Q: The target is a bacterial ferredoxin: MALVITSACIDVKDGACTKVCPVDCIYEGGRMFYIHPVECVECGLCETICPVDAIAYDDELTPEMLPFATINRDYFSDAVTRLGEPGGWSVETTTTLDHPTVSDWQANGQEKPQT

The starting design is a 73-residue minibinder: RRRRRIRRRMQRIIMEMMQTEEGRKVVARILRALKRKRGHMGEARRILRRAAQAISNEESMREYIELWEEMMQ

A model of the two together, with the target as the first chain:
Amino acid sequence: MALVITSACIDVKDGACTKVCPVDCIYEGGRMFYIHPVECVECGLCETICPVDAIAYDDELTPEMLPFATINRDYFSDAVTRLGEPGGWSVETTTTLDHPTVSDWQANGQEKPQT
Amino acid sequence: RRRRRIRRRMQRIIMEMMQTEEGRKVVARILRALKRKRGHMGEARRILRRAAQAISNEESMREYIELWEEMMQ
């Protein structure tokens, strides 16, 4: 059980959530922040502070948010950042890398016609 | 919903305890221990009780334990 950062964070990266996390399990990627689901202790403070409501409990995700549970988890895998379980954010874990789905966000046909 | 109200109360308790740097460190320790002991309620309660005594926040931690147990059911 963990909290999950979802698509509303993409290209916003407000950062208030990183300041309230008691275990520092929120990590900075290129276009969004990611929550480490093993390190997360479910205190919920990040959900209360996010100004764009990008963060939700993993059992309260809408269908549109649901893929982000996997995205947050897989961000730490060898396939993306190879961070594993760092034990808390540090300047050395800040990257410009993103999960491929996030890197491609809106390129998958979400582009809207220009007037 | 009832789960969401419980979560809001738990969030407020943790936020209050984190007003000091000592509280922040203790909160992190307690919550990590609870996550590791999710299937061992007796041990989890013991951890919380000892931590509450150490930071003189026994009433708030007692309420948190009760809420946490309700969420785990």

How does it sit?

A: All structures and binding outcomes here are computed, not measured. On the binder's first helix, Arg3, Arg4, Arg7 and Arg8 form salt bridges with a patch made of target Glu47, Asp59 and Glu60. Binder Gln11 hydrogen-bonds to target Gly44, Glu47 and Tyr57, while nonpolar side chains from the first two helices cover target Pro22, Val41 and Leu45. Binder Lys35 hydrogen-bonds to the backbone of a target loop. From here on, residues are the binder's unless marked as the target's.

Q: Is there any binding benefit from serine 60 to leucine with glutamate 66 to aspartate?

A: Yes, a predicted benefit, so this variant becomes the running best. Both positions lie on the fourth helix, without lasting target contact before or after. Ile14 and Leu31 now reach target Cys43 while some other contacts lapse, so the effect is presumably indirect.

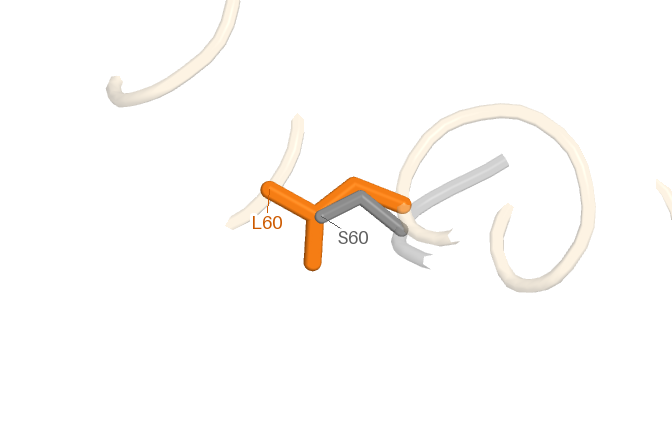
Serine 60 to leucine, old side chain gray and new orange, with no target residue (blue in close-ups) near enough to draw. Throughout, dashed lines are the polar contacts of just the one model drawn; the text counts only contacts that most of the models share.

Q: Would arginine 3 to asparagine, methionine 18 to tryptophan and lysine 35 to tryptophan tighten or loosen the grip?

A: Loosen it greatly, by prediction. Position 3 loses its salt bridge to target Asp59. Trp18 spreads from target Pro22 onto Val20, Cys21 and Leu45, and Trp35 trades lysine's backbone hydrogen bonds for contacts with target Val41 and Glu42. The added bulk may not repay the lost polar contacts.

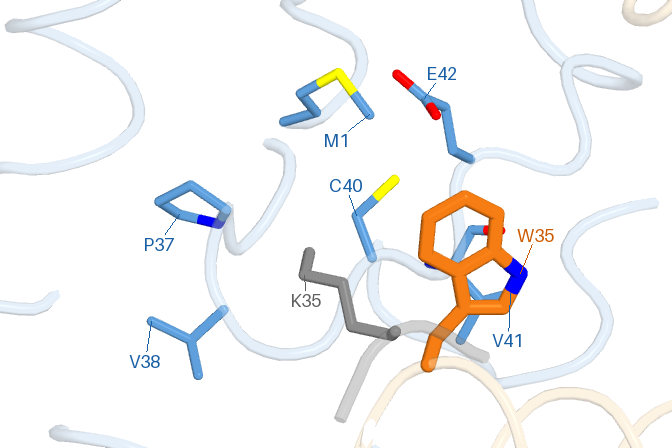
Lysine 35 to tryptophan, with target Met1, Pro37, Cys40, Val41 and Glu42.

Q: Does a variant with arginine 1 to serine, isoleucine 14 to leucine and tryptophan 68 to tyrosine beat the running best?

A: Yes, it's predicted to bind better, and all three carry forward. Leu14 rests on target Cys43 and Leu45 as isoleucine does, Tyr68 newly grazes target Glu42, and position 1 stays free. Leucine may fit that nonpolar patch better, but its contribution isn't isolated.

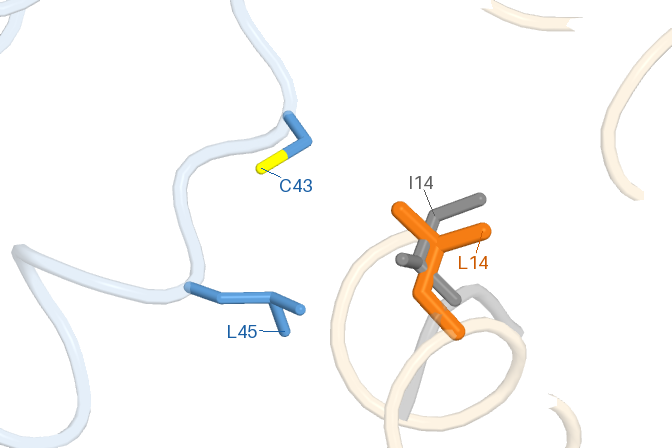
Isoleucine 14 to leucine, with target Cys43 and Leu45.

Q: Is arginine 7 to isoleucine with lysine 35 to aspartate worth it?

A: Probably not; binding is predicted to fall. Ile7 still touches target Tyr57 but cannot form salt bridges with target Asp59 and Glu60. Asp35 lies against target Val41, without lysine's backbone hydrogen bonds. Both remove positive charge, which likely suits this acidic surface poorly.

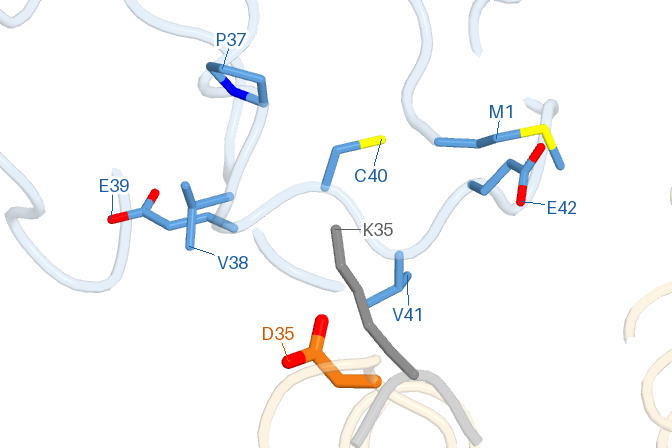
Lysine 35 to aspartate, with target Pro37, Val38, Cys40 and Val41.

Q: Say whether changing arginine 3, arginine 4 and glutamine 11 all to methionine hurts or helps.

A: It hurts predicted binding badly. Met11 lies against target Gly44, Leu45 and Thr48 but makes none of glutamine's hydrogen bonds. Positions 3 and 4 lose touch with the target, and even the unchanged Arg7 loses its salt bridges, suggesting these polar contacts support one another.

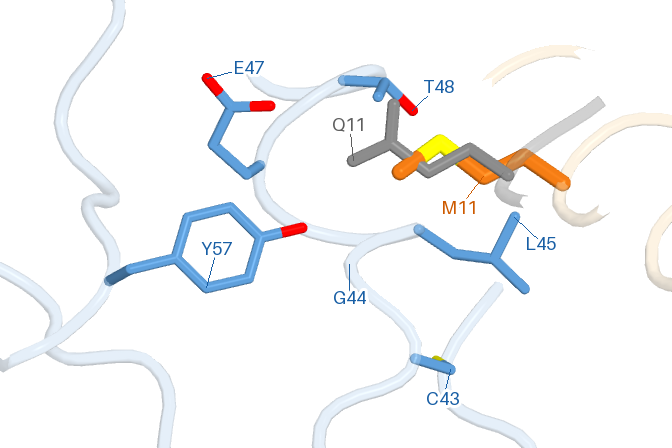
Glutamine 11 to methionine, with target Gly44, Leu45, Glu47, Thr48 and Tyr57.

Q: Any benefit from arginine 3 to glycine with leucine 31 to isoleucine?

A: None; it's a large predicted liability. Gly3 gives up the salt bridge to target Asp59 and may fray the helix. Ile31 keeps target Val41, but Arg24 and Lys35 lose polar contacts, so branching close to the backbone may shift the second helix.

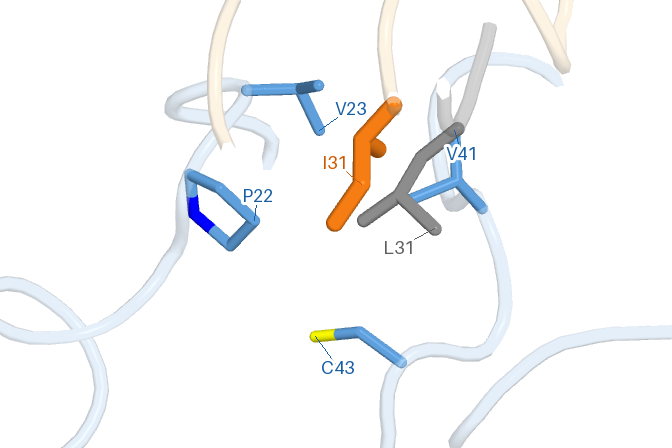
Leucine 31 to isoleucine, with target Pro22, Val23, Val41 and Cys43.

Q: Would methionine 15 to glutamate with leucine 31 to isoleucine tighten or loosen the grip?

A: Loosen it sharply, in the prediction. Glu15 replaces a light touch on target Leu45 and Thr48 with a hydrogen bond to the latter. Ile31 adds target Pro22, but Met18 loses it, and Arg24 again loses contacts. Ile31 is a shared suspect, though never tested alone.

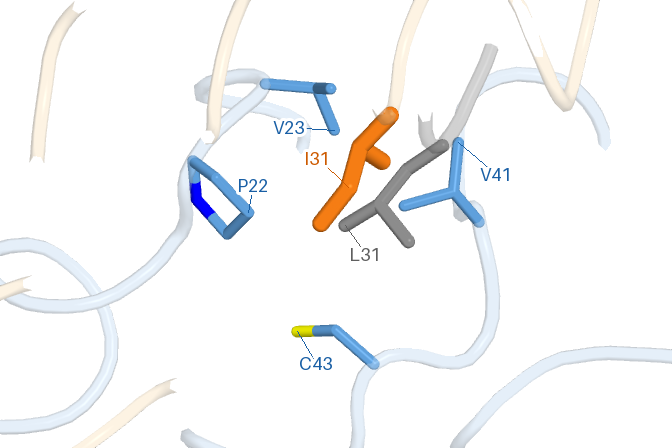
Leucine 31 to isoleucine, beside target Pro22, Val23, Val41 and Cys43.

Q: Is the variant with alanine 51 to valine and methionine 72 to glutamine better than the running best?

A: Yes, it's the better predicted binder and becomes the running best. These sites, on the third and fourth helices, hold no target contact in either form. Leu31 gains target Cys43 and Arg38 gains target Met1, perhaps because the helices settle differently.

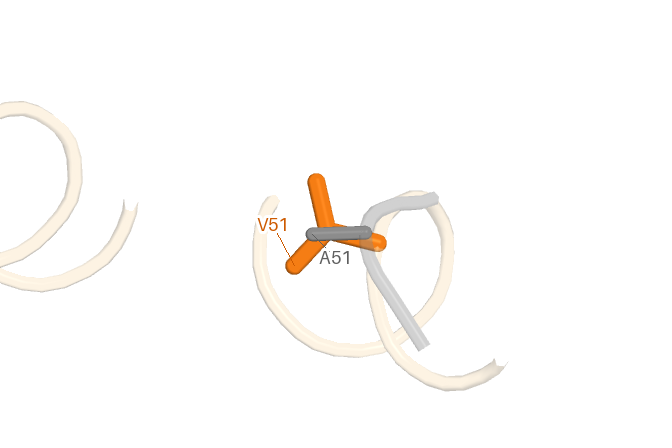
Alanine 51 to valine, with no target residue close enough to draw.

Q: What about arginine 36 to alanine, histidine 40 to asparagine and isoleucine 55 to valine? Worth it?

A: Probably not; weaker binding is expected. Position 36 on the second helix and the two loop positions stay off the target. Leu31 and Arg38 lose their new contacts, but the cause is unclear.

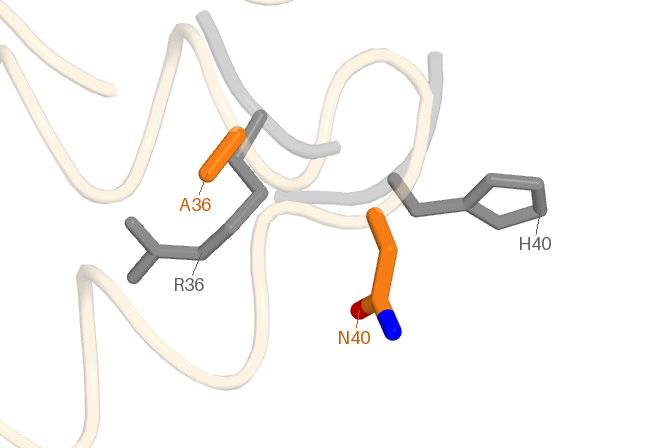
Arginine 36 to alanine and histidine 40 to asparagine, with no target residue in range.

Q: Does methionine 15 to isoleucine with arginine 49 to aspartate hurt or help?

A: Neither, by prediction, so the running best stays. Ile15 covers target Leu45 as methionine does, and position 49 on the third helix remains off the interface.

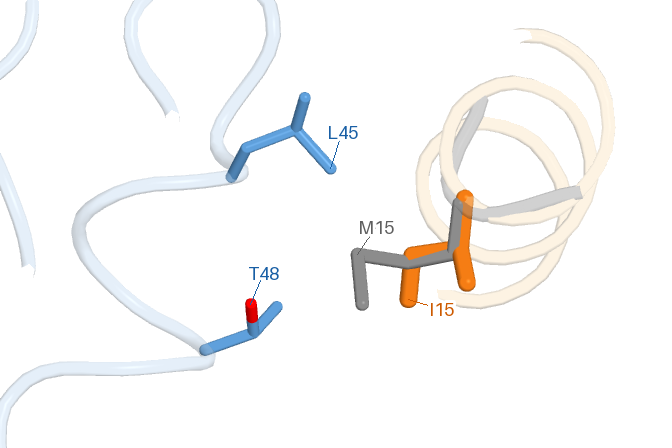
Methionine 15 to isoleucine, with target Leu45 and Thr48.

Q: Any benefit from isoleucine 13 to leucine with serine 56 to glycine?

A: None; it's a predicted liability. Neither the first-helix site nor the loop site engages the target, before or after. Leu31 slips off target Cys43, but the contacts explain little.

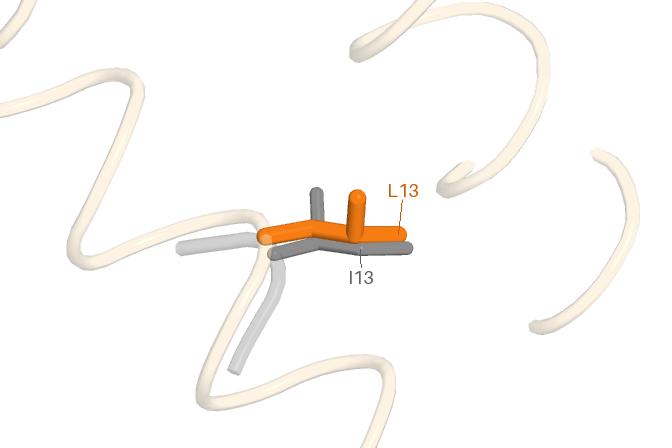
Isoleucine 13 to leucine, with no target residue near enough to show.

Q: Would arginine 7 to tyrosine, glutamine 11 to tyrosine and alanine 28 to methionine tighten or loosen the grip?

A: A much looser grip is predicted. The variant cannot be placed reliably, so its contacts are unknown. Plausibly, losing Arg7's charge and Gln11's amide is costly, and Met28 may crowd target Pro22 and Val23, which alanine just brushes.

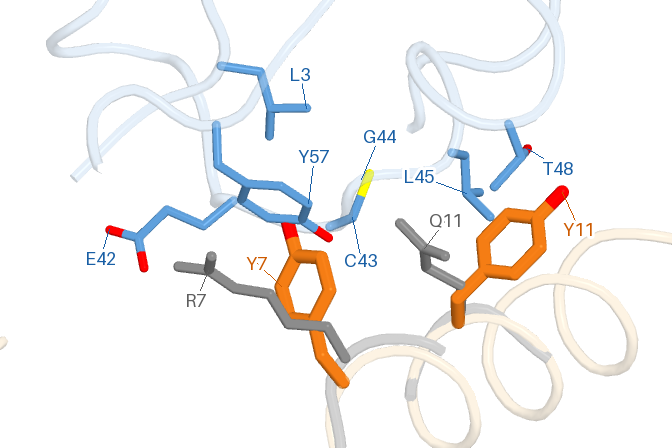
Glutamine 11 and arginine 7 to tyrosine, overlaid on the earlier design's pose, with target Gly44, Thr48 and Tyr57.

Q: Does methionine 15 to isoleucine with asparagine 57 to leucine improve on the running best?

A: No, it's predicted to be a far poorer binder. Ile15 keeps target Leu45, and loop position 57 stays out of contact. Since Ile15 is tolerated alongside Asp49, suspicion falls on Leu57, which may disturb the loop.

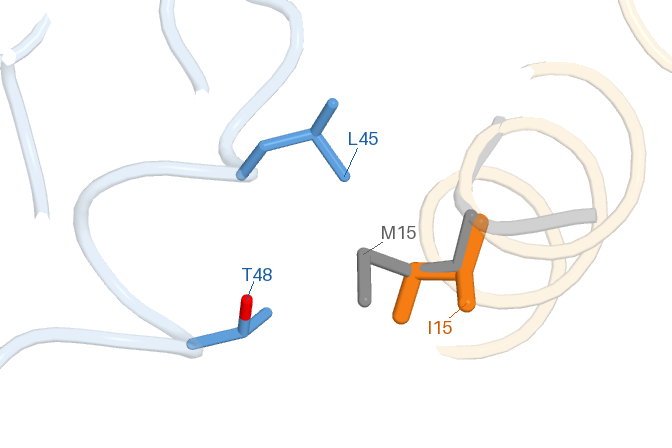
Methionine 15 to isoleucine, beside target Leu45 and Thr48.

Q: Are arginine 12 to alanine, lysine 37 to leucine and isoleucine 47 to arginine worth making?

A: Probably not; predicted binding drops. None of these positions holds the target in either form, yet Lys35 and Arg38 both lose target Met1. An effect through the binder's fold is possible.

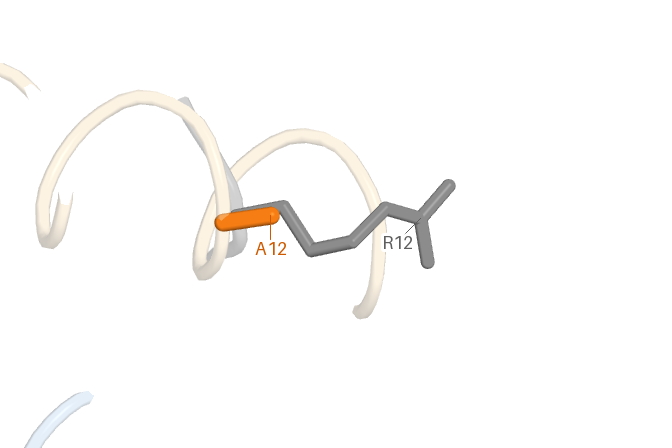
Arginine 12 to alanine, with no target residue in drawing range.

Q: Say whether valine 26 to alanine with glycine 42 to alanine hurts or helps.

A: It hurts modelled binding. Both sites, on the second and third helices, remain off the target, while Leu31, Lys35 and Arg38 shed contacts. Altered packing within the binder may be responsible.

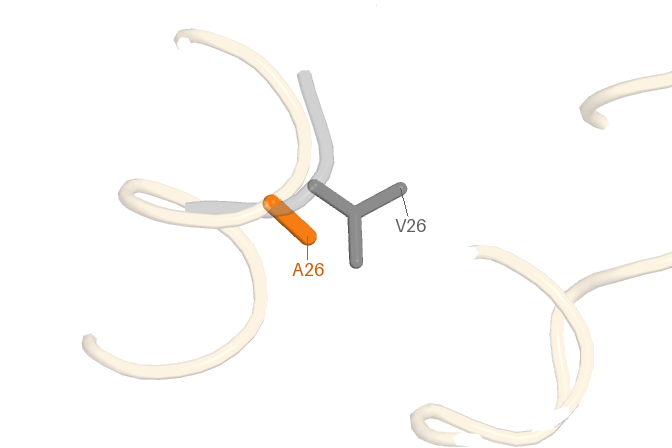
Valine 26 to alanine, with no target residue close enough to appear.

Q: Any benefit from arginine 29 to glutamate with isoleucine 30 to methionine?

A: No benefit and no harm is predicted, and the running best stays. Neither second-helix position engages the target. Nearby changes may cancel out, as when Ala28 takes over target Pro22 from Val27.

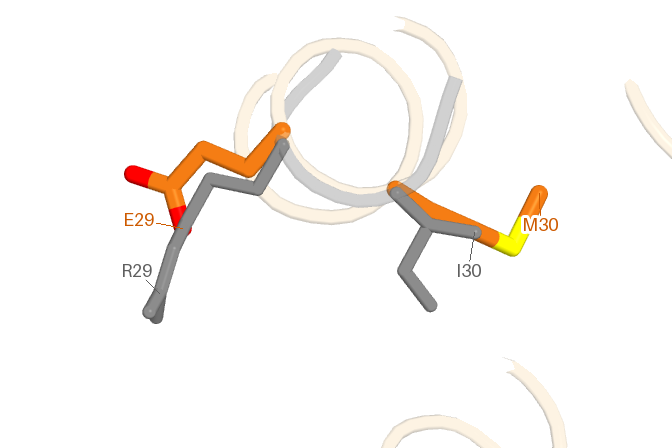
Arginine 29 to glutamate and isoleucine 30 to methionine, with no target residue nearby.

Q: Would methionine 18 to phenylalanine with arginine 32 to methionine tighten or loosen the grip?

A: Loosen it, the prediction says. Phe18 keeps target Pro22 and Leu45, and Met32 keeps target Val23, while neighbouring contacts rearrange. The rigid ring or the lost charge could matter; the contacts don't settle which.

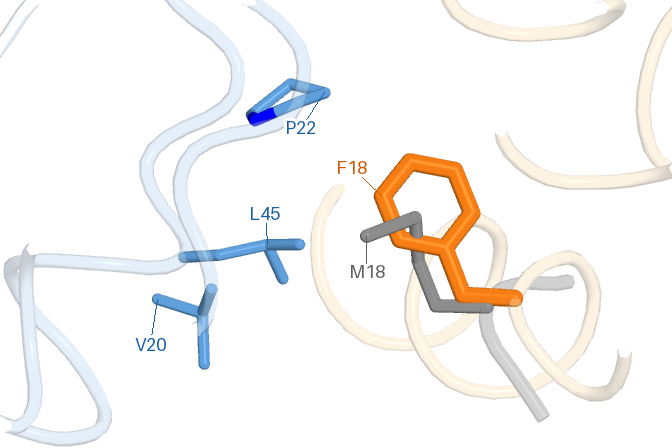
Methionine 18 to phenylalanine, with target Val20, Pro22 and Leu45.

Q: Is a variant with methionine 15 to isoleucine, alanine 33 to isoleucine and asparagine 57 to leucine better than the running best?

A: No, it's a poorer predicted binder. Ile15 again keeps target Leu45, and positions 33 and 57 stay off the target. Val27, Leu31 and Lys35 lose contacts as others form, and Leu57 remains a possible cause.

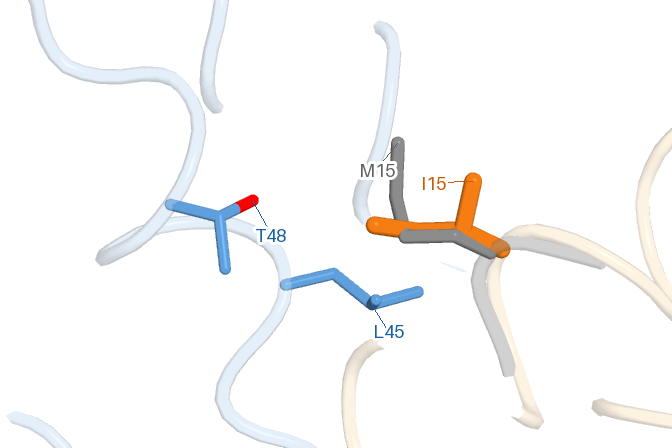
Methionine 15 to isoleucine, near target Leu45 and Thr48.

Q: Which design is best overall?

A: The one carrying Ser1, Leu14, Val51, Leu60, Asp66, Tyr68 and Gln72. It is predicted to bind far better than the start, with a confidently modelled interface.

Its sequence is: SRRRRIRRRMQRILMEMMQTEEGRKVVARILRALKRKRGHMGEARRILRRVAQAISNEELMREYIDLYEEMQQ

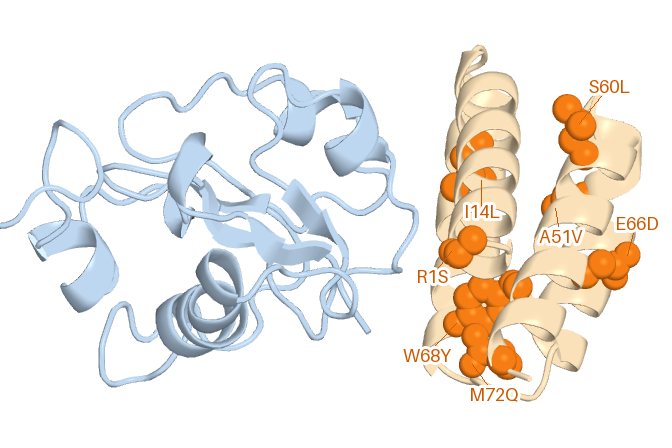
The final complex, target pale blue and binder pale orange, with side chains that differ from the start as orange spheres.

Q: What does this target want from a binder?

A: The predictions favor positive side chains at positions 3, 4, 7 and 8, facing target Glu47, Asp59 and Glu60. They also favor hydrogen bonding from glutamine at 11, and from lysine at 35 to the target backbone. Between these anchors, Leu14, Met15, Met18, Val27 and Leu31 supply nonpolar, non-aromatic cover for target Pro22, Val41, Cys43 and Leu45, while Arg32 rests on target Val23.

They disfavor variants that strip those charges or hydrogen bonds, put aromatic rings at 7, 11, 18 or 35, or carry Ile31 or Leu57, although grouped substitutions leave individual blame uncertain. Positions away from the interface shift predicted binding in both directions, so the scaffold behind the contacts appears to matter too.